# Antibody Fv variants against a DUF2584 family protein

The target is a DUF2584 family protein from Cyanophyceae (residues unprefixed): MGMPCEVNSILKLKRSQGFPDHLKVGVKHQTSKEGYRIIPIDVPIALVDEDWVAHADIVIRKLTWENNKTTMEFEIKRIYSHPLSVK

Starting Fv (heavy chain H:, light chain L:, each numbered sequentially): VH: QVQLVQSGAEVKKPGASVKVSCKAFGYTSLNYVIHWVRQAPGQGLEWVGWILIKSGETRYAQKFQGRVTMTRDTSISTAYMELSRLRSDDTAVYYCARVEVTRTSFKASWGQGTMVTVSS VL: DIQMTQSPSSVSASVGDRVTIACQASQYITNQLNWYQQRPGKAPQLLIYAASTLQSGVPSRFSGSGSGTDFTLTINSLQPEDFATYYCQQAYALPTTFGGGTKLEIK

Backbone model:
């Protein structure tokens, strides 16, 4: 069974969790989520807001697992011309 | 069937502001985006920005940043675009378009357009 | 910004003709390309989305193809109501951008 992990193709953030106020290509951000998570690094995944709307492709550049948290450093790669509802 | 009705034509002097409304009829969901697109006489289409109706979040084309404000009033199903410090090259028909995009569908409805004329 | 180049800028054709309109993106946009039809004095109307998917109610004589940077709108057997201006639009990256348009006129 191994260590409990979640696998995500999206990164969903509330504003309180650090969803960026301004999206700019090339800008790096950091956030943490509870639990140890396996999330693809160095490949595009979708940045999703609390309303399940996807806004951008991001690439996670660094994962740190510590104290039952996953800390993620991600870079904005492409801002969608239209927001996409992910339901 | 969704219908978008825009406010009437406006004539403005340079330096003034204009506020165009876009009212949606026959609609009950807040899960859509209103785009604003303009077209100068005899010219092509130019994107101004969008507003996400549920949250009020906006995105503007860079050339309008600082001069345009998009808002909405969900209680009356109406979106607004205000453009300030008008100049003659802002003369155009301004369209609102309701867009709803999912992984499997794309729906778009356009308003009839609002002519804004800026003359000195 | 992604530039969208349409060609030709205008075309004259007869009812029954086959017409092809090209659209080229300045960078890779996957299939995130829409086509609009605009009749004189009217708002644009969505014709095709995702490069090749016809919007509900659009006649089957319209078709779209392409992916990446090169896209084509084809009208097979022109009808009188098809004489309009056609625009492509990339829906891939902010800001969304339109081609310069192709005016289709009756010969």
């Amino acid at each position: 069974m191994g260590m409990p992990c979640e696998v995500n193709s999206i990164l969903k953030l509330k504003r309180s969790q650090g969803f960026p106020d301004h999206l700019k290509v090339g800008v790096k951000h950091q956030t943490s989520k509870e639990g140890y998570r396996i999330i693809p690094i160095d490949v595009p995944i979708a940045l999703v807001d609390e309303d399940w709307v996807a806004h951008a492709d991001i690439v996670i550049r660094k994962l740190t697992w510590e104290n039952n948290k996953t800390t993620m450093e991600f870079e904005i790669k492409r801002i969608y011309s239209h927001p996409l509802s992910v339901k | 069937q969704v219908q978008l009705v825009q406010s009437g034509a406006e004539v403005k002097k340079p330096g003034a502001s204009v506020k165009v409304s876009c009212k949606a009829f026959g609609y009950t969901s807040l899960n859509y985006v209103i785009h604003w697109v303009r077209q100068a006489p005899g010219q092509g289409l130019e994107w101004v920005g969008w507003i996400l109706i549920k949250s009020g979040e906006t995105r503007y084309a860079q050339k309008f940043q600082g001069r345009v404000t998009m808002t909405r009033d969900t209680s009356i199903s109406t979106a607004y675009m205000e453009l300030s410090r008008l100049r003659s090259d802002d003369t155009a028909v301004y369209y609102c378009a309701r867009v709803e995009v999912t992984r499997t569908s794309f729906k778009a409805s356009w308003g009839q357009g609002t002519m804004v004329t800026v003359s000195s | 910004d992604i530039q969208m180049t349409q060609s030709p800028s205008s075309v004259s054709a007869s009812v029954g003709d086959r017409v092809t309109i090209a659209c080229q993106a300045s960078q890779y946009i996957t299939n995130q390309l829409n086509w609009y039809q605009q009749r004189p004095g009217k708002a644009p109307q969505l014709l095709i989305y995702a490069a090749s998917t016809l919007q509900s109610g659009v006649p089957s004589r319209f078709s779209g193809s392409g992916s990446g940077t090169d896209f084509t709108l084809t009208i097979n057997s022109l009808q009188p109501e098809d004489f309009a201006t056609y625009y492509c639009q990339q829906a891939y990256a902010l800001p969304t951008t339109f081609g310069g348009g192709t005016k289709l006129e009756i010969k």

All structures and binding outcomes here are computed predictions, with no measurements behind them.

## Variant 1

Lysine in place of H:Ser55, with asparagine in place of L:Tyr92, is predicted to diminish binding. The serine, in CDR-H2, only grazes target Asp51, whereas lysine forms salt bridges with Glu50 and Asp51. In CDR-L3, asparagine keeps the tyrosine's backbone hydrogen bond and packing with Arg78 and adds another hydrogen bond. These apparent gains do not explain the result, though losing the aromatic ring may matter.

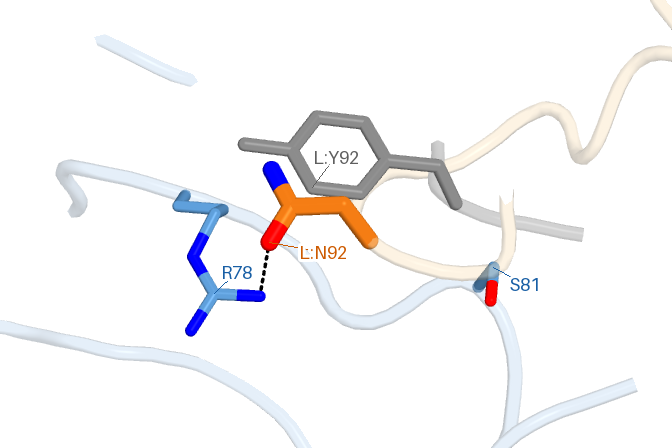
Asparagine (orange) in place of L:Tyr92 (gray), with target Arg78 and Ser81 in blue. Only one of the repeated predictions is pictured each time, with dashes for its possible hydrogen bonds; the text follows the consensus of the predictions, so the two can differ.

## Variant 2

Tyrosine in place of H:Asn31 and isoleucine in place of L:Leu94 leave predicted binding about the same. The CDR-H1 asparagine has no stable contact, and tyrosine merely brushes Asp51 and Lys87. Isoleucine preserves the backbone hydrogen bond and packing with Ile79 but gives up leucine's contact with Ser81. Neither mutation is kept.

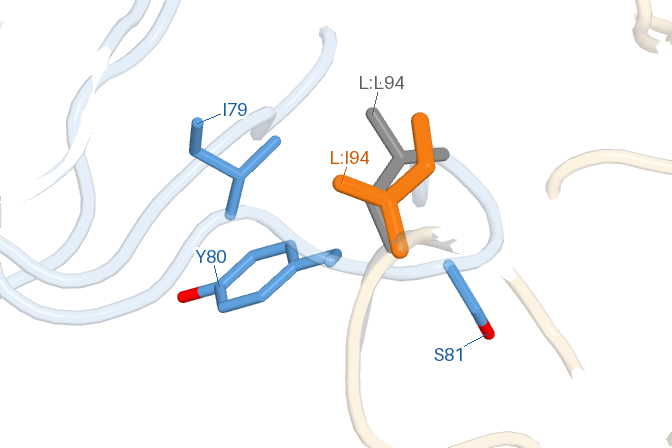
Isoleucine in place of L:Leu94, beside target Ile79, Tyr80 and Ser81.

## Variant 3

On its own, asparagine in place of L:Tyr92 is disfavored by the calculation. The backbone hydrogen bond to Arg78 survives and the side chain adds another, but this time the packing against Arg78 disappears. An aromatic ring offers arginine a broad surface to lie against, and a small amide is probably a poor substitute. The starting design remains the parent sequence.

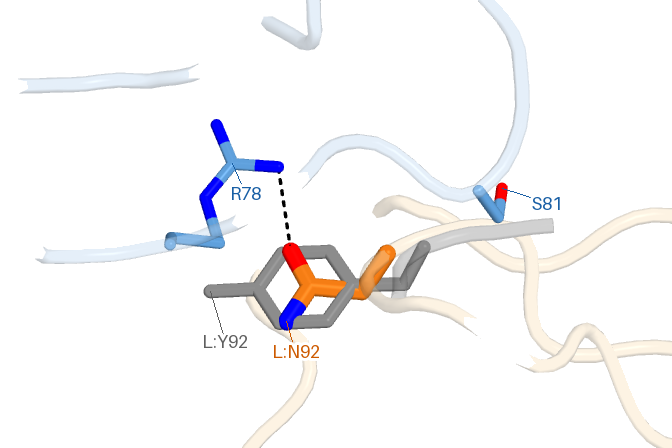
Asparagine in place of L:Tyr92, near target Arg78 and Ser81.

## Variant 4

Alanine in place of L:Leu94 is predicted to boost binding. Alanine no longer rests against Ser81, but retains the packing and backbone-to-backbone hydrogen bond with Ile79, a strand residue. Elsewhere, the L:Tyr92 backbone bonds to Ser81, H:Phe106 meets His82 and H:Lys54 meets Asp51, while H:Val33 leaves Pro83 and H:Trp50 loses its bond to Ser81. Removing the branched side chain may let CDR-L3 settle more comfortably. This variant becomes the parent sequence.

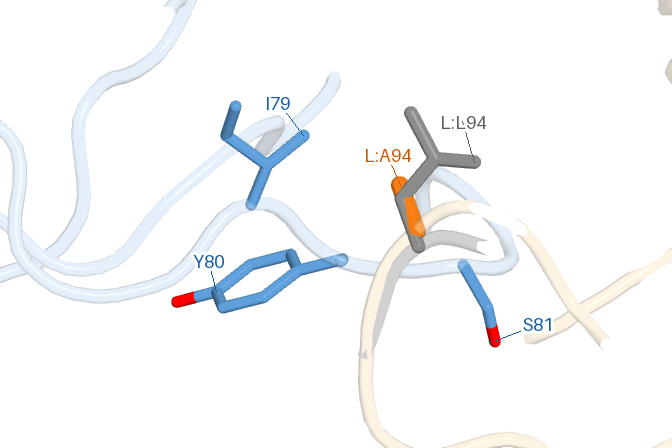
Alanine in place of L:Leu94, with target Ile79, Tyr80 and Ser81.

## Variant 5

Leucine in place of L:Ala91, together with methionine in place of L:Ala93, is predicted to impair binding. Both positions keep their roles, a backbone hydrogen bond to Ser81 and packing against Arg78, respectively. Around His82, however, H:Phe106 and L:Thr96 give way to H:Val33 and H:Val99, and L:Tyr92 loses its bond to Ser81. The extra bulk may disturb the loop's fit, though neither mutation can be singled out.

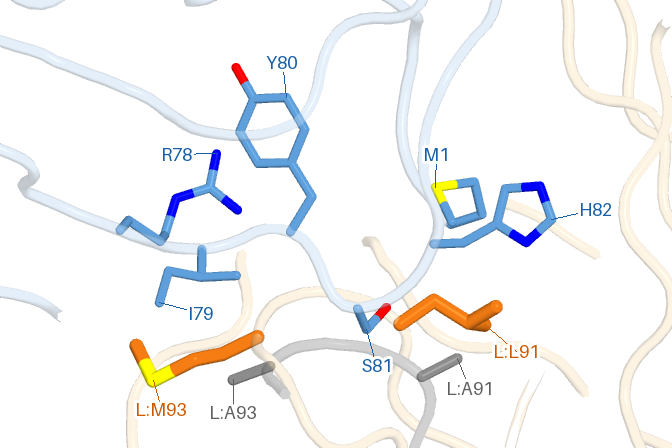
Leucine in place of L:Ala91 and methionine in place of L:Ala93, with target Met1 and Arg78 through His82.

## Variant 6

With histidine in place of H:Phe106 and isoleucine in place of L:Tyr92, the design is strongly disfavored by the calculation. The CDR-H3 phenylalanine lies against His82, whereas histidine finds no lasting partner. H:Val101 and L:Thr96 also leave His82, although H:Val33 and H:Trp50 move in. Isoleucine holds on to Arg78 but loses the backbone bond to Ser81. Either aromatic replacement, or both, could be responsible.

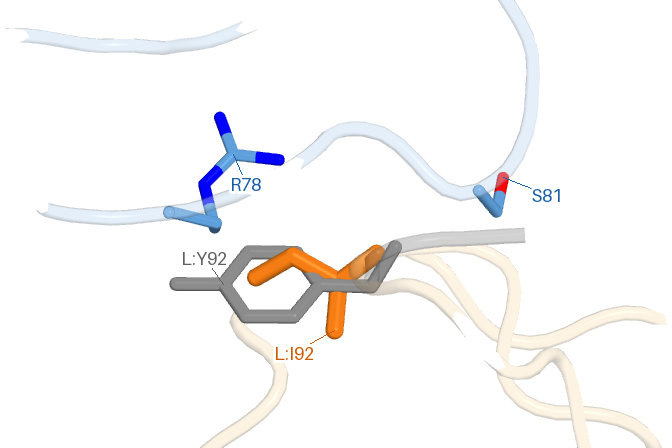
Isoleucine in place of L:Tyr92, beside target Arg78 and Ser81.

## Variant 7

Isoleucine in place of H:Phe106 plus aspartate in place of L:Ala93 is predicted to diminish binding sharply. Aspartate adds a salt bridge to Arg78, but the binder shifts on the target, and isoleucine contacts Gly2 and Pro4 instead of His82. H:Val101 loses both its packing against Leu84 and its backbone bond to Ser85. The new charge pair apparently cannot make up for a displaced CDR-H3.

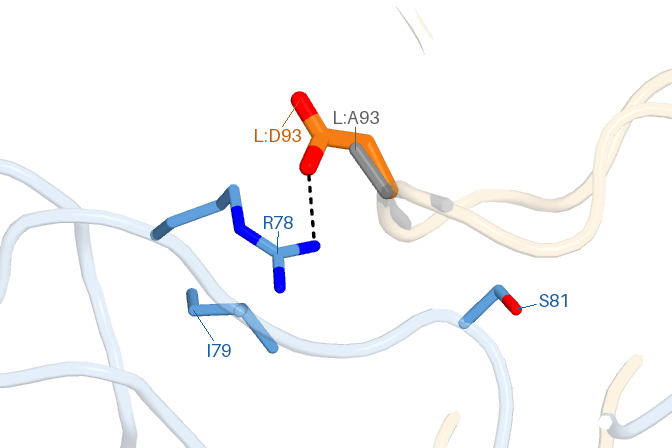
Aspartate in place of L:Ala93 near target Arg78, Ile79 and Ser81, with the old binder laid onto the new pose.

## Variant 8

Arginine in place of both H:Glu57 and H:Thr104 is predicted to improve binding. The CDR-H2 glutamate sits close to the similarly charged Asp49. Arginine there forms salt bridges with Asp49 and Glu50 and lies against Arg15, Phe19 and Asp49, despite sharing Arg15's positive charge. Position H:104 has no stable contact before or after, so the charge reversal is the likelier cause, although it is not tested alone. Both mutations enter the parent sequence.

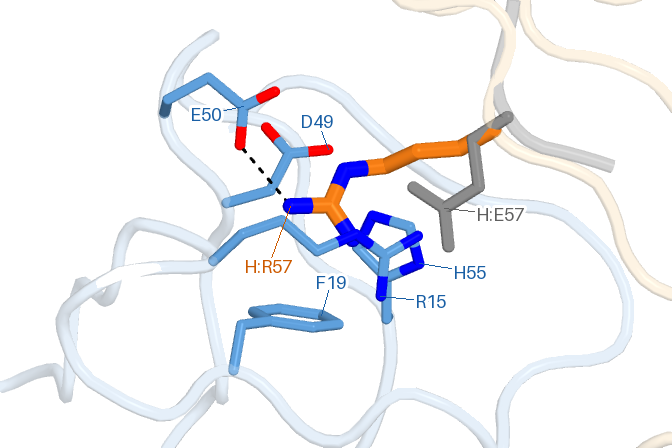
Arginine in place of H:Glu57, among target Arg15, Phe19, Asp49, Glu50 and His55.

## Variant 9

Glutamate in place of H:Ala108 and aspartate in place of L:Ala93 make little difference to predicted binding. Neither residue at H:108 engages the target. Aspartate turns alanine's light touch on Arg78 into packing and a salt bridge, without evident benefit, and the parent sequence stays. Its tolerance here suggests that replacing H:Phe106 is the larger problem in variant 7.

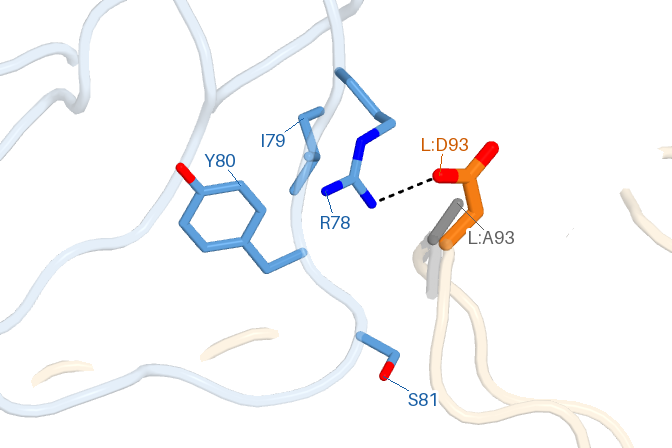
Aspartate in place of L:Ala93, alongside target Arg78 through Ser81.

## Variant 10

Threonine in place of L:Ala93 with methionine in place of L:Ala94 is neither favored nor disfavored by the calculation. Threonine makes fuller contact with Arg78, and methionine keeps alanine's backbone bond and packing with Ile79. A long, flexible side chain thus seems acceptable at L:94, so size alone probably does not explain alanine's advantage over leucine. The pair is not carried forward.

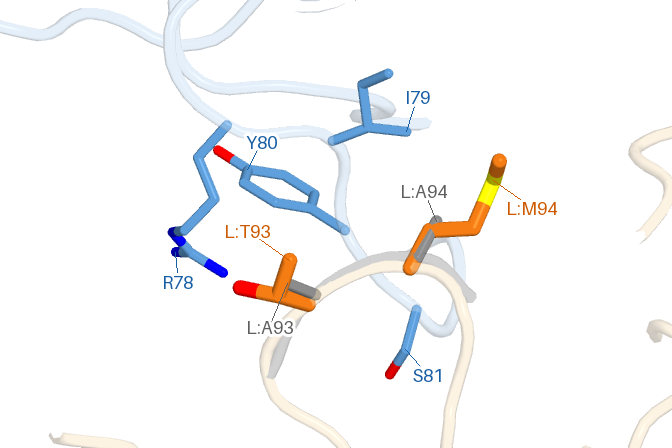
Threonine in place of L:Ala93 and methionine in place of L:Ala94, with target Arg78 through Ser81.

## Variant 11

Phenylalanine in place of L:Tyr92 leaves predicted binding essentially unchanged. It reproduces both the backbone hydrogen bond and the packing with Arg78. Read alongside the asparagine of variant 3, this suggests that the ring is useful and the hydroxyl dispensable. The parent sequence keeps tyrosine.

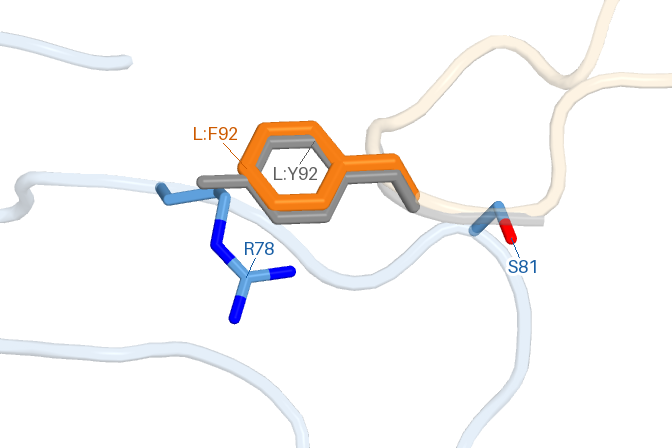
Phenylalanine in place of L:Tyr92, next to target Arg78 and Ser81.

## Variant 12

With lysine in place of H:Arg59 and asparagine in place of L:Thr96, predicted binding holds level. Arginine rests against Leu23 and Ile79, while lysine keeps the Ile79 contact and hydrogen bonds to the Leu23 backbone. Asparagine packs against Ser81 and bonds to its backbone, where threonine hardly reaches. Meanwhile H:Arg57 stops packing against Arg15. The added polar contacts bring no net gain, and neither mutation is retained.

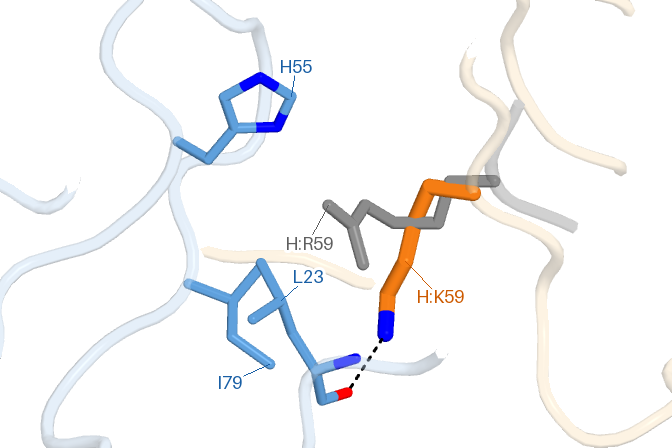
Lysine in place of H:Arg59, with target Leu23, His55 and Ile79.

## Variant 13

Glycine in place of L:Tyr92 and aspartate in place of L:Ala94 are together predicted to impair binding. The backbone bonds to Arg78 and Ile79 persist, but glycine has no side chain to cover Arg78, and aspartate puts a charge against the hydrophobic Ile79. Either could outweigh the salt bridge that appears between H:Lys54 and Asp51.

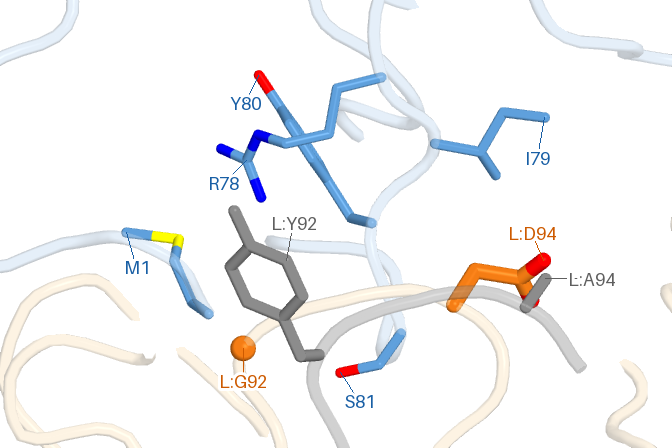
Glycine in place of L:Tyr92 and aspartate in place of L:Ala94, with target Met1 and Arg78 through Ser81.

## Variant 14

Glutamate in place of L:Tyr92, paired with phenylalanine in place of L:Ala93, comes out about even in the calculation. Glutamate trades tyrosine's contacts for a salt bridge with Arg78 and a backbone bond to Ser81. Phenylalanine packs against Arg78, which alanine only skims. The neighboring ring, the salt bridge or both may compensate for the missing tyrosine. The parent sequence is unchanged.

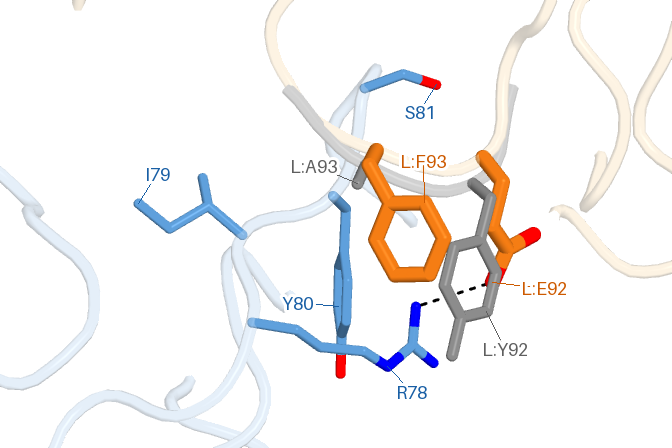
Glutamate in place of L:Tyr92 and phenylalanine in place of L:Ala93, beside target Arg78 through Ser81.

## Variant 15

Lysine in place of both H:Arg57 and L:Gln32 is favored by the calculation. H:Lys57 keeps the Asp49 salt bridge and remains near Arg15, but sheds arginine's packing and its bridge to Glu50. In CDR-L1, glutamine's faint contact with Arg78 vanishes. Elsewhere, H:Lys54 gains a salt bridge with Asp51, H:Arg59 bonds to the Leu23 backbone, and contacts around His82 rearrange. The mutated residues' own contacts do not explain the gain, which may be indirect. Both mutations are carried forward.

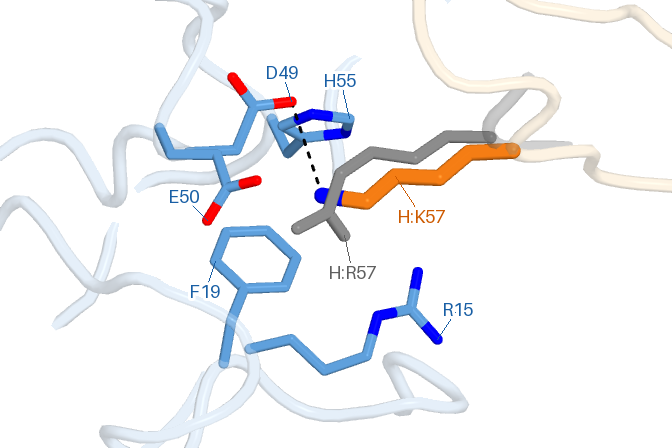
Lysine in place of H:Arg57, among target Arg15, Phe19, Asp49, Glu50 and His55.

## Variant 16

Glutamate in place of both L:Ala91 and L:Ala93 is predicted to diminish binding. L:Glu91 keeps the backbone bond to Ser81 and adds a hydrogen bond and packing with His82, while L:Glu93 lies against Arg78 without a salt bridge. However, H:Phe106 leaves His82, H:Val101 loses its bond to Ser85, and the bridge from H:Lys54 to Asp51 breaks. As in variant 5, a larger residue at L:91 may compete with CDR-H3 for room.

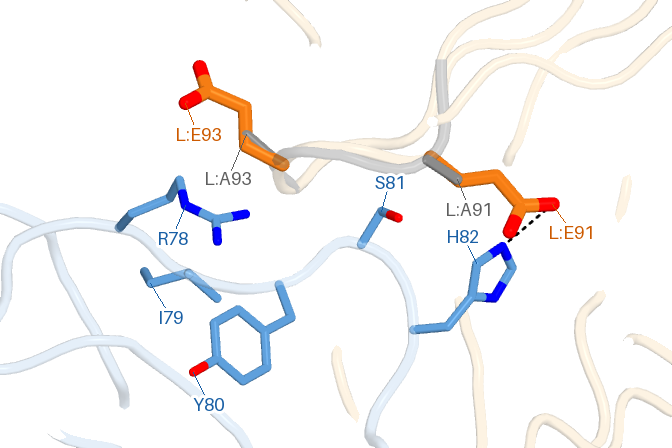
Glutamate in place of L:Ala91 and L:Ala93, with target Arg78 through His82.

## The final design and what the target wants

The best design is variant 15, which is strongly favored over the start by the calculation. It carries lysine in place of H:Glu57, arginine in place of H:Thr104, lysine in place of L:Gln32 and alanine in place of L:Leu94.

Final sequence: VH: QVQLVQSGAEVKKPGASVKVSCKAFGYTSLNYVIHWVRQAPGQGLEWVGWILIKSGKTRYAQKFQGRVTMTRDTSISTAYMELSRLRSDDTAVYYCARVEVTRRSFKASWGQGTMVTVSS VL: DIQMTQSPSSVSASVGDRVTIACQASQYITNKLNWYQQRPGKAPQLLIYAASTLQSGVPSRFSGSGSGTDFTLTINSLQPEDFATYYCQQAYAAPTTFGGGTKLEIK

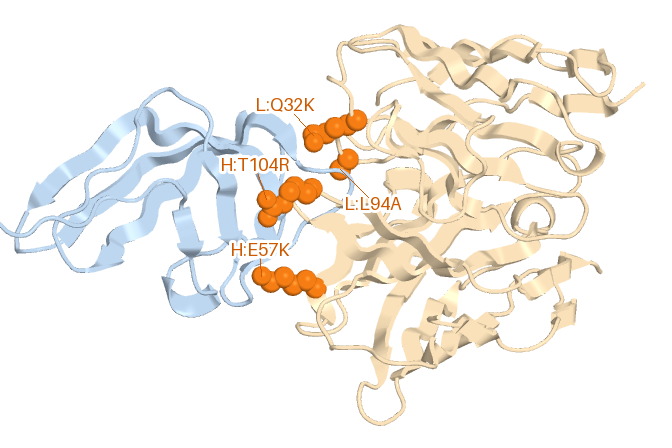
The final complex, with the target pale blue, the binder pale orange and side chains that differ from the start as orange spheres.

Along target Arg78 to Ser81, the predictions favor a CDR-L3 that makes backbone hydrogen bonds from L:91, L:92 and L:94. Tyrosine or phenylalanine suits L:92, and its replacement by glutamate is tolerated with phenylalanine next door. Alanine is preferred to leucine at L:94 and is the safest choice at L:91, although larger residues there appear only in paired mutations. L:93 is more permissive.

On the heavy chain, the predictions favor keeping H:Val101 and H:Phe106 as hydrophobic partners for the loop from His82 to Ser85, with H:Val33 and H:Trp50 against Pro83. They also favor positive charge in CDR-H2, where H:Lys57 and H:Lys54 face Asp49 and Asp51.

The calculations argue against an acidic residue at H:57, a small side chain at L:92, and combinations that enlarge L:91 or replace H:Phe106. An extra hydrogen bond or salt bridge to Arg78 brings no predicted gain in any variant that makes one, so preserving the surrounding packing appears to be the better priority.